# A minibinder for Cmr5, mutation by mutation

The target was Cmr5 from Gammaproteobacteria, a protein associated with the CRISPR type III-B/RAMP module. Its site was a largely helical surface where tryptophan and aliphatic side chains lay among polar ones.

Target sequence: MPPPGAAKSFARLWEAKMTKQPSLDQQRAAYAWQKVQALHPNIKSEYGKLAKGAPALIMNNGLMQTLAFYQDKKGDHYKELNQHIIDWLWERRPRRDEGVAPTFALMMDELVHEPDSYKYRKATEETLALLRWIRQLAAINQ

The starting binder had 63 residues and three helices: GFLDRLFSNEGGFKELFERFKAYLAAKGQTIKSLTPEESNEEFLQTLMILEEADEEAEAAAAQ

All structures and binding outcomes here were computed, and none was measured. Each candidate carried one mutation, chosen by a script, and was compared with the incumbent, the best design up to that point. Mutated residues always belong to the binder.

## 1. K14->Q

K14, in helix 2, had no steady contact with the target. For K14->Q, the predicted outcome was essentially no change in affinity, and the starting design remained the incumbent. The glutamine only grazed target I140, suggesting that the lysine's charge contributed little.

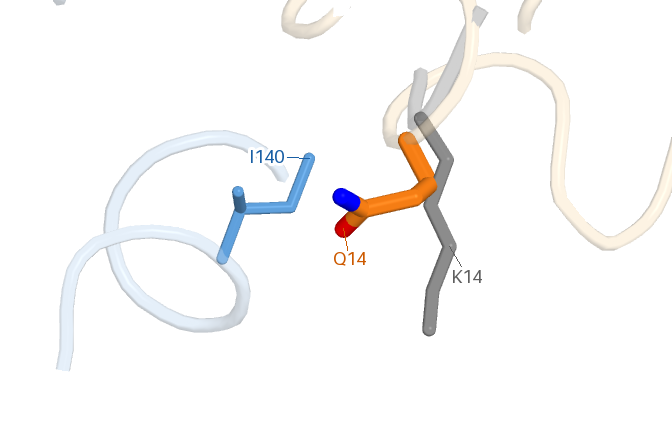
K14->Q near target I140, with the old side chain in gray, the new one in orange and the target residue in blue. The close-ups each come from a single predicted structure, whose polar contacts are dashed; the text goes by what most predictions agree on, which may be fewer bonds.

## 2. S39->Q

S39, in helix 3, hydrogen-bonded to target W33 and Q37. Compared with the incumbent, S39->Q was predicted to reduce affinity sharply and was dropped. The candidate could not be placed reliably on the target. Glutamine can also form hydrogen bonds, but it may have been too long for this spot.

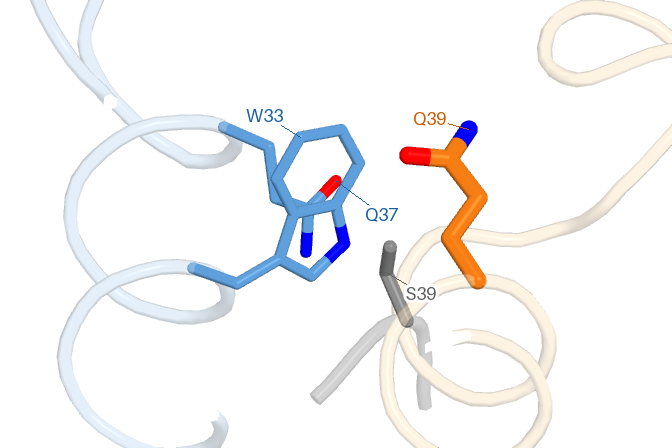
S39->Q beside target W33 and Q37.

## 3. F43->V

F43, in helix 3, rested against target A29, W33 and L137. Bearing F43->V, the binder was expected to bind far less strongly, so phenylalanine stayed. No dependable complex emerged. Valine is hydrophobic too, but it was probably too short to cover this patch, and its branching suits helices poorly.

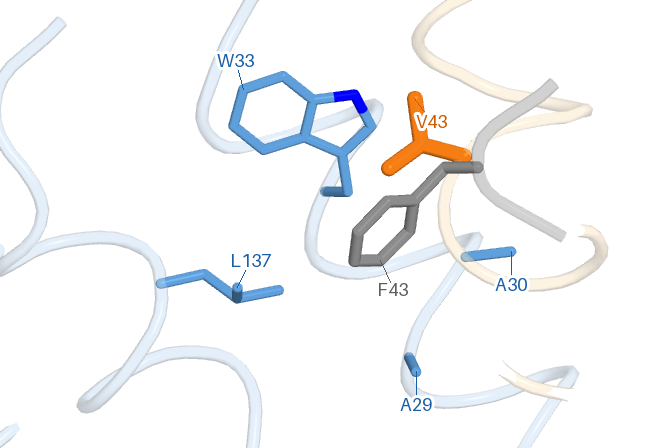
F43->V laid onto the earlier design's pose, with target A29, A30, W33 and L137.

## 4. L6->Y

L6, in helix 1, lay against target W133. With L6->Y, the binder's modelled hold on the target loosened, and the incumbent stood. The binding geometry was uncertain, but a rigid ring with a hydroxyl may have fitted the tryptophan less well than leucine did.

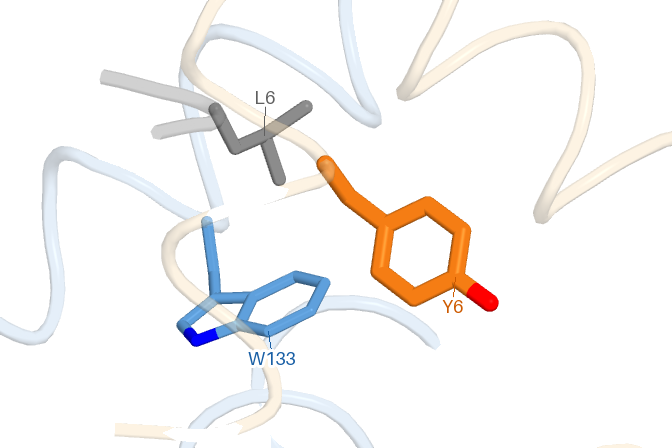
L6->Y next to target W133.

## 5. F13->T

F13, in helix 2, reached target W133, Q136, L137 and I140. The prediction for F13->T was a loss of affinity, and the mutation was discarded. No trustworthy binding mode was found. Small, polar threonine presumably could not replace the broad nonpolar face of the ring.

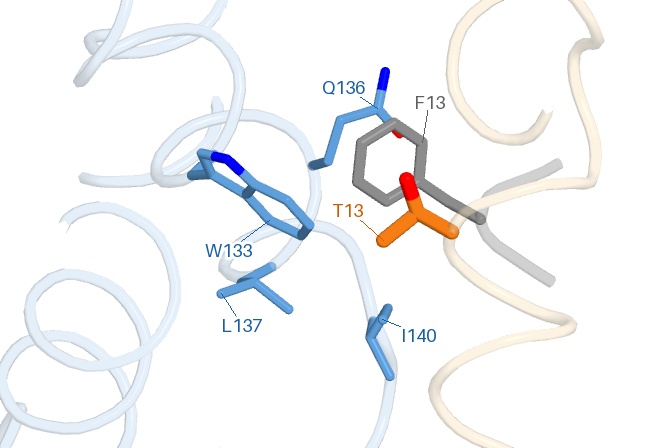
F13->T among target W133, Q136, L137 and I140.

## 6. N40->D

N40, in helix 3, sat against target A30 and Q34. N40->D was predicted to reduce affinity greatly and was not kept. Its contacts could not be established. Aspartate resembles asparagine in shape but is charged and lacks its hydrogen-bond donor, and either difference could have been costly in an interface.

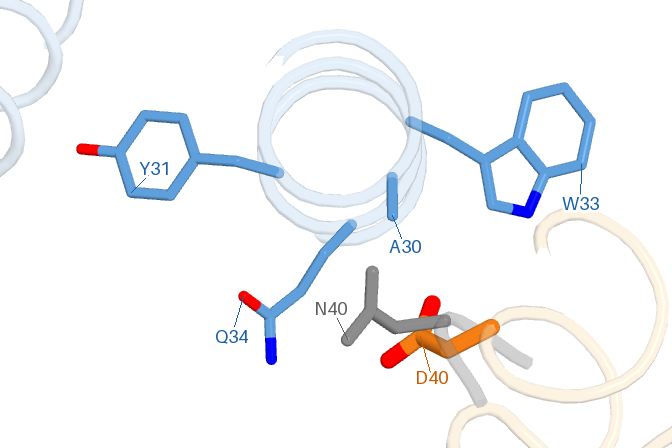
N40->D with target A30, Y31, W33 and Q34.

## 7. E51->H

E51, in helix 3, only brushed target Q26. Carrying E51->H, the binder was computed to bind much less strongly, so glutamate was retained. The candidate's placement was unresolved, and so faint an original contact did not explain so large a loss.

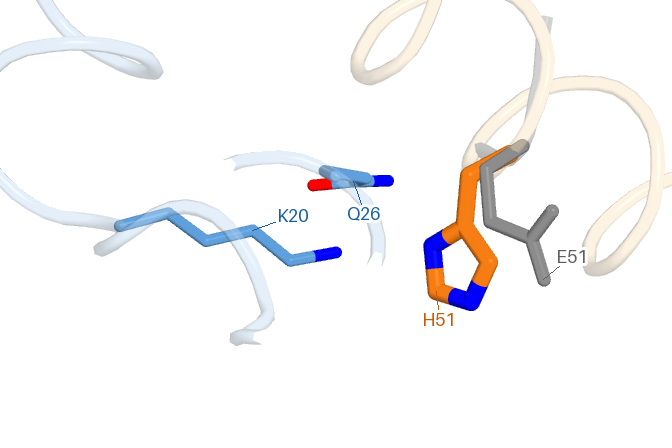
E51->H laid onto the earlier design's pose, near target K20 and Q26.

## 8. P36->Q

P36, early in helix 3, lightly touched target Q34, Q37 and A38. With P36->Q, the predicted grip weakened, and the incumbent stayed. No clear bound arrangement emerged. Proline restricts the backbone and often suits the start of a helix, so its role may have been structural.

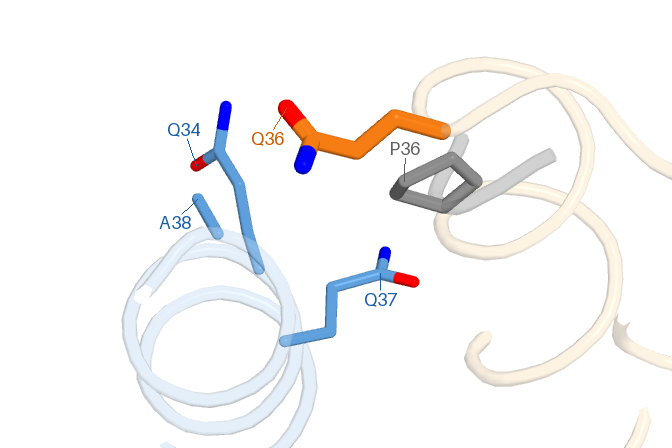
P36->Q near target Q34, Q37 and A38.

## 9. L3->N

L3, in helix 1, contacted target Q26 and W133. For L3->N, the computed result was a large loss of affinity, and leucine stayed. The complex was too uncertain to interpret. Asparagine is close to leucine in size, which points to lost hydrophobic contact with the tryptophan as a likely cause.

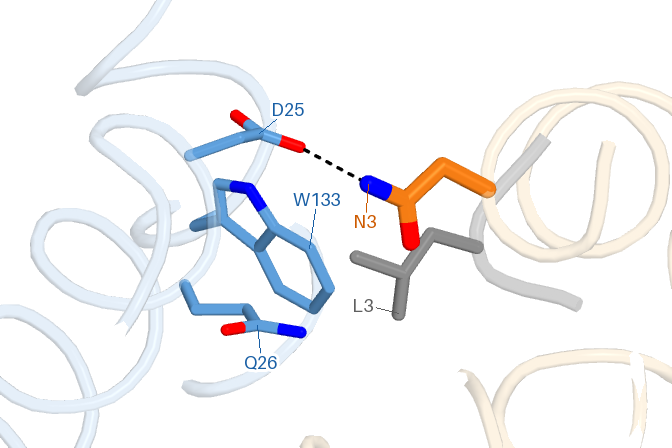
L3->N with target D25, Q26 and W133.

## 10. L47->F

L47, in helix 3, leaned on target Q26. Relative to the incumbent, L47->F was predicted to lower affinity steeply and was rejected. The binder found no convincing position on the target. Both residues are hydrophobic, so the ring's bulk or flat shape was the probable difficulty.

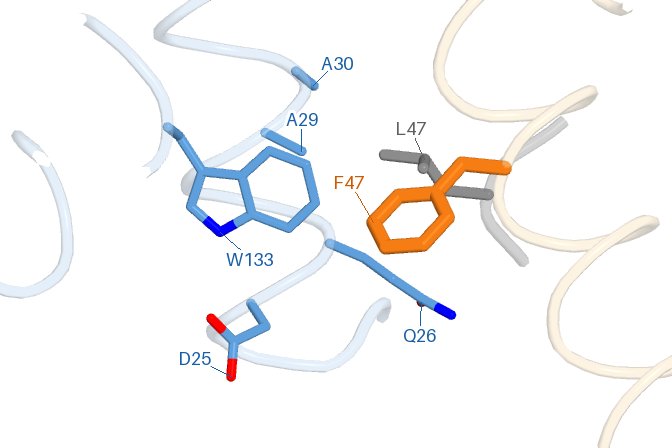
L47->F among target D25, Q26, A29, A30 and W133.

## 11. M48->Q

M48, in helix 3, lay against Q21 and P22 in a target loop. Bearing M48->Q, the binder was expected to bind about as strongly, and the incumbent kept its place. The glutamine met target K20 and hydrogen-bonded to its backbone, while binder E55 lost its salt bridge to that lysine. These changes may have roughly cancelled.

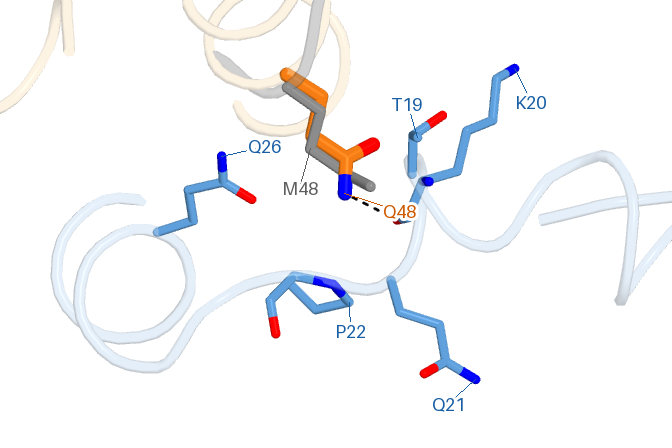
M48->Q beside target T19, K20, Q21, P22 and Q26.

## 12. S39->A

This mutation removed the hydroxyl from S39, the hydrogen-bond partner of target W33 and Q37. With S39->A, the modelled hold loosened greatly, so serine remained. The new contacts were unresolved. Since glutamine had also fared badly, the position seemed to favor a side chain both small and polar, at least in the starting design.

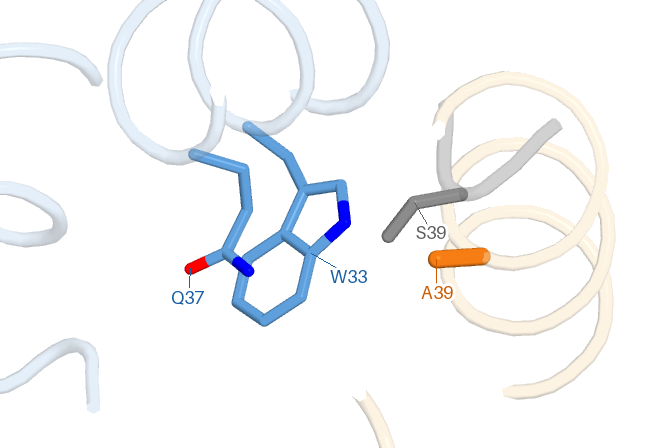
S39->A beside target W33 and Q37.

## 13. M48->W

Here tryptophan replaced the methionine that touched target Q21 and P22. The predicted outcome for M48->W was a large loss of affinity, and it was set aside. No reliable complex formed in the model. The target loop apparently accommodated slender, flexible methionine or glutamine more easily than a rigid double ring.

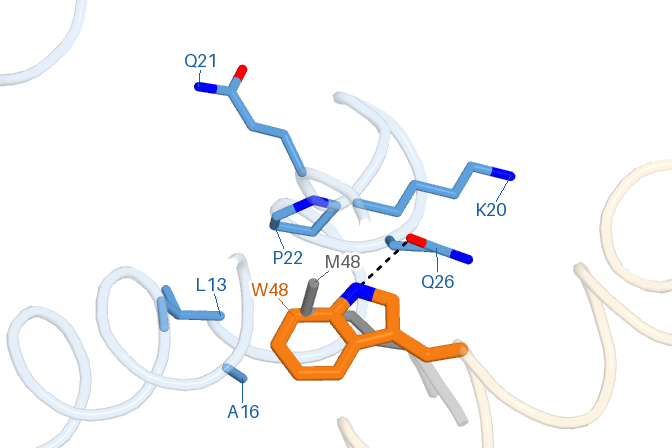
M48->W with target L13, A16, K20, Q21, P22 and Q26.

## 14. F17->K

F17, in helix 2, nestled against target W33, L137 and I140. F17->K was predicted to enhance affinity greatly, and this candidate became the incumbent.

The lysine lay along target I140 and hydrogen-bonded to its backbone. Elsewhere, binder N40 gained a hydrogen bond to target Q34, binder M48 reached target K20, and binder S39 lost its bond to target W33. Lysine has a nonpolar stem and a charged tip, so it probably kept some hydrophobic contact while adding a polar anchor near the target's C-terminus.

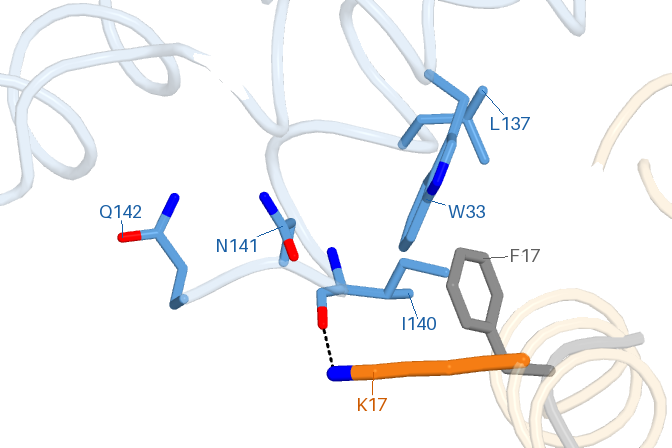
F17->K with target W33, L137, I140, N141 and Q142.

## 15. I31->L

I31, in a binder loop, pressed against target W33. With I31->L added, the binder was expected to bind far less strongly than the new incumbent, so isoleucine stayed. Leucine scarcely reached the tryptophan. Binder S39 regained its hydrogen bond to target W33, while binder N40 lost its own to target Q34. Moving a single branch point may have altered how the binder was seated.

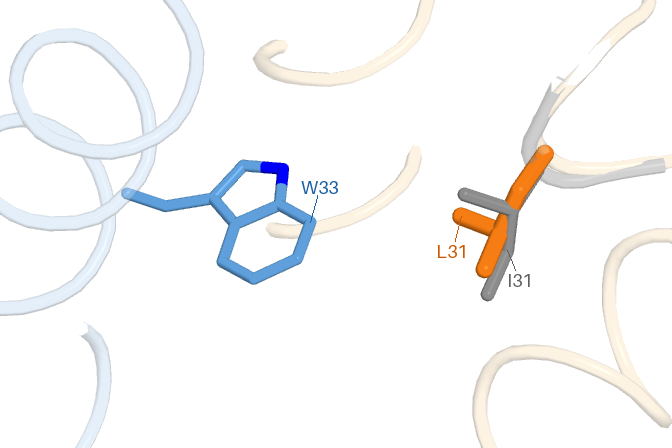
I31->L beside target W33, with the old binder laid onto the new pose.

## 16. K17->Y

Binder K17 touched target I140 and bonded to its backbone. With K17->Y, the predicted hold slackened severely, and lysine was retained. Tyrosine contacted target W33 and I140 without the backbone bond. Binder F13 lost contact with target I140, and the hydrogen bond from binder N40 to target Q34 again gave way to that from binder S39 to target W33. Both aromatic residues had now fared far worse than lysine, suggesting that its flexible reach and amino group mattered.

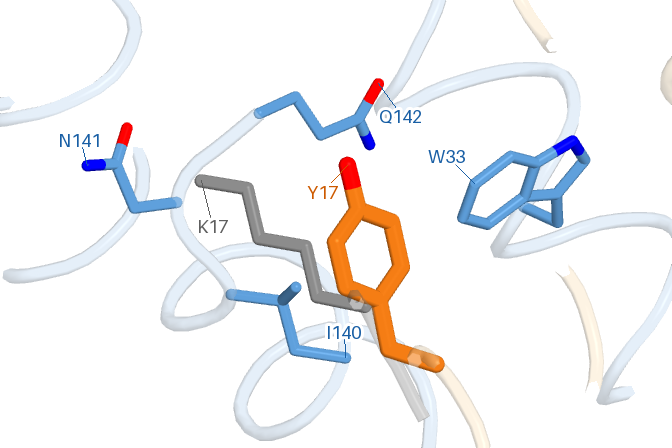
K17->Y with target W33, I140, N141 and Q142.

## 17. K14->G

In the incumbent, K14 only skimmed target I140. For K14->G, the prediction was a large loss of affinity, and the mutation was dropped. Glycine made similarly marginal contact, but binder F7, F13 and I31 lost their packing against target Q136, I140 and W33, respectively. Binder S39 recovered its bond to target W33, and binder I49 met the target's K17. Because glutamine had been tolerated, glycine's flexibility unsettling helix 2 was a likelier cause than lost charge.

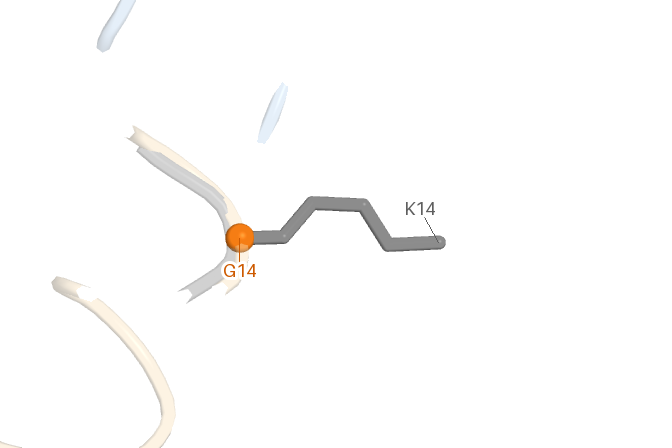
K14->G, with the old binder laid onto the new pose and no target residue close enough to draw.

## 18. K32->E

K32, next to I31 in the binder loop, made no lasting target contact. K32->E was predicted to enhance affinity, and the candidate, which also carried F17->K, became the incumbent. The glutamate had no steady contact either, but binder K14 now settled against target I140, and binder K17 gained a hydrogen bond to target N141. The charge reversal may have acted through the loop's shape or longer-range electrostatics, though the contacts did not reveal how.

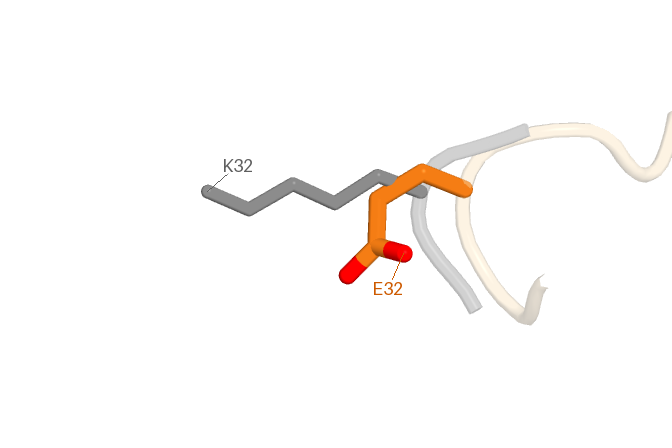
K32->E, with no target residue close enough to draw.

## 19. K14->Q

K14 now rested on target I140, giving this mutation a different setting. Bearing K14->Q, the binder was expected to bind with roughly unchanged strength, and the incumbent stood. Glutamine again only grazed the isoleucine, implying that the lysine's closer contact added little.

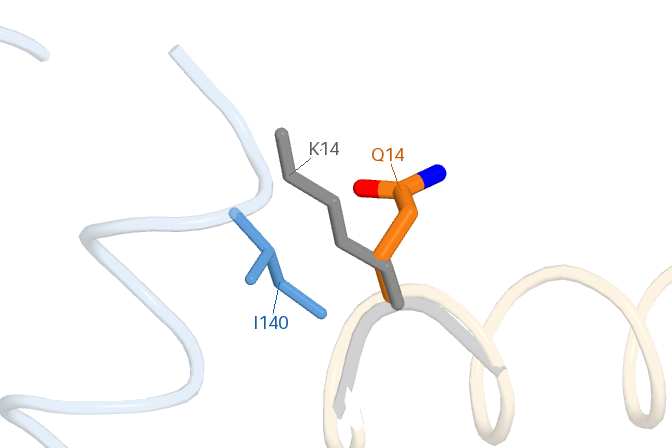
K14->Q near target I140.

## The best design

The best design combined F17->K/K32->E and was predicted to bind far more strongly than the starting binder.

Final sequence: GFLDRLFSNEGGFKELKERFKAYLAAKGQTIESLTPEESNEEFLQTLMILEEADEEAEAAAAQ

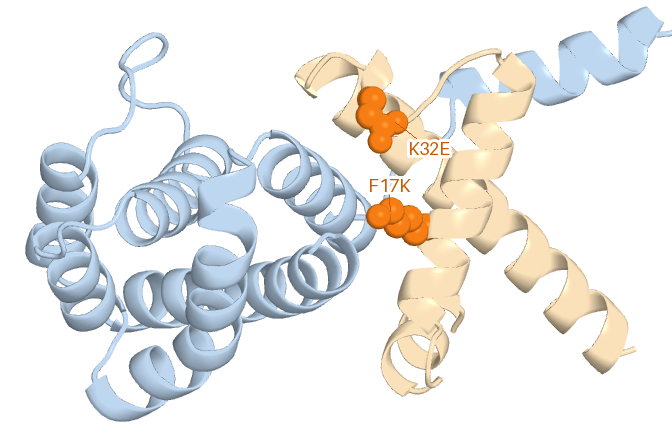
The final complex, with the target in pale blue, the binder in pale orange and the side chains changed from the start as orange spheres.

## What Cmr5 wants from a binder

The predictions favored hydrophobic cover for two target tryptophans and their neighbors. Binder L3, L6, F7 and F13 gathered around target W133, while binder F20, I31 and F43 met target W33. Binder L44, L47 and M48 extended the interface toward target P22 and Q26. The preferred residues were leucine at binder positions 3, 6 and 47, phenylalanine at 13 and 43, and isoleucine at 31. Binder F7, F20 and L44 were never varied, so their roles rested on contacts alone.

Among the binder's polar residues, the models favored lysine at 17, bonding to target I140 and N141, and asparagine at 40, bonding to target Q34. Serine was preferred at 39, although it was tested only in the starting design and was not a main contact in the final one. Position 48 suited a slender, flexible chain, and 14 accepted lysine or glutamine. Proline at 36 and glutamate at 32 and 51 were favored despite little or no direct contact when tested.

The predictions argued against smaller or more polar replacements at binder positions 3, 13 and 43, aromatic rings at 6, 17, 47 and 48, aspartate at 40 and glycine at 14. Even leucine for isoleucine at 31 was costly in the models, so side-chain shape deserved as much attention as hydrophobicity.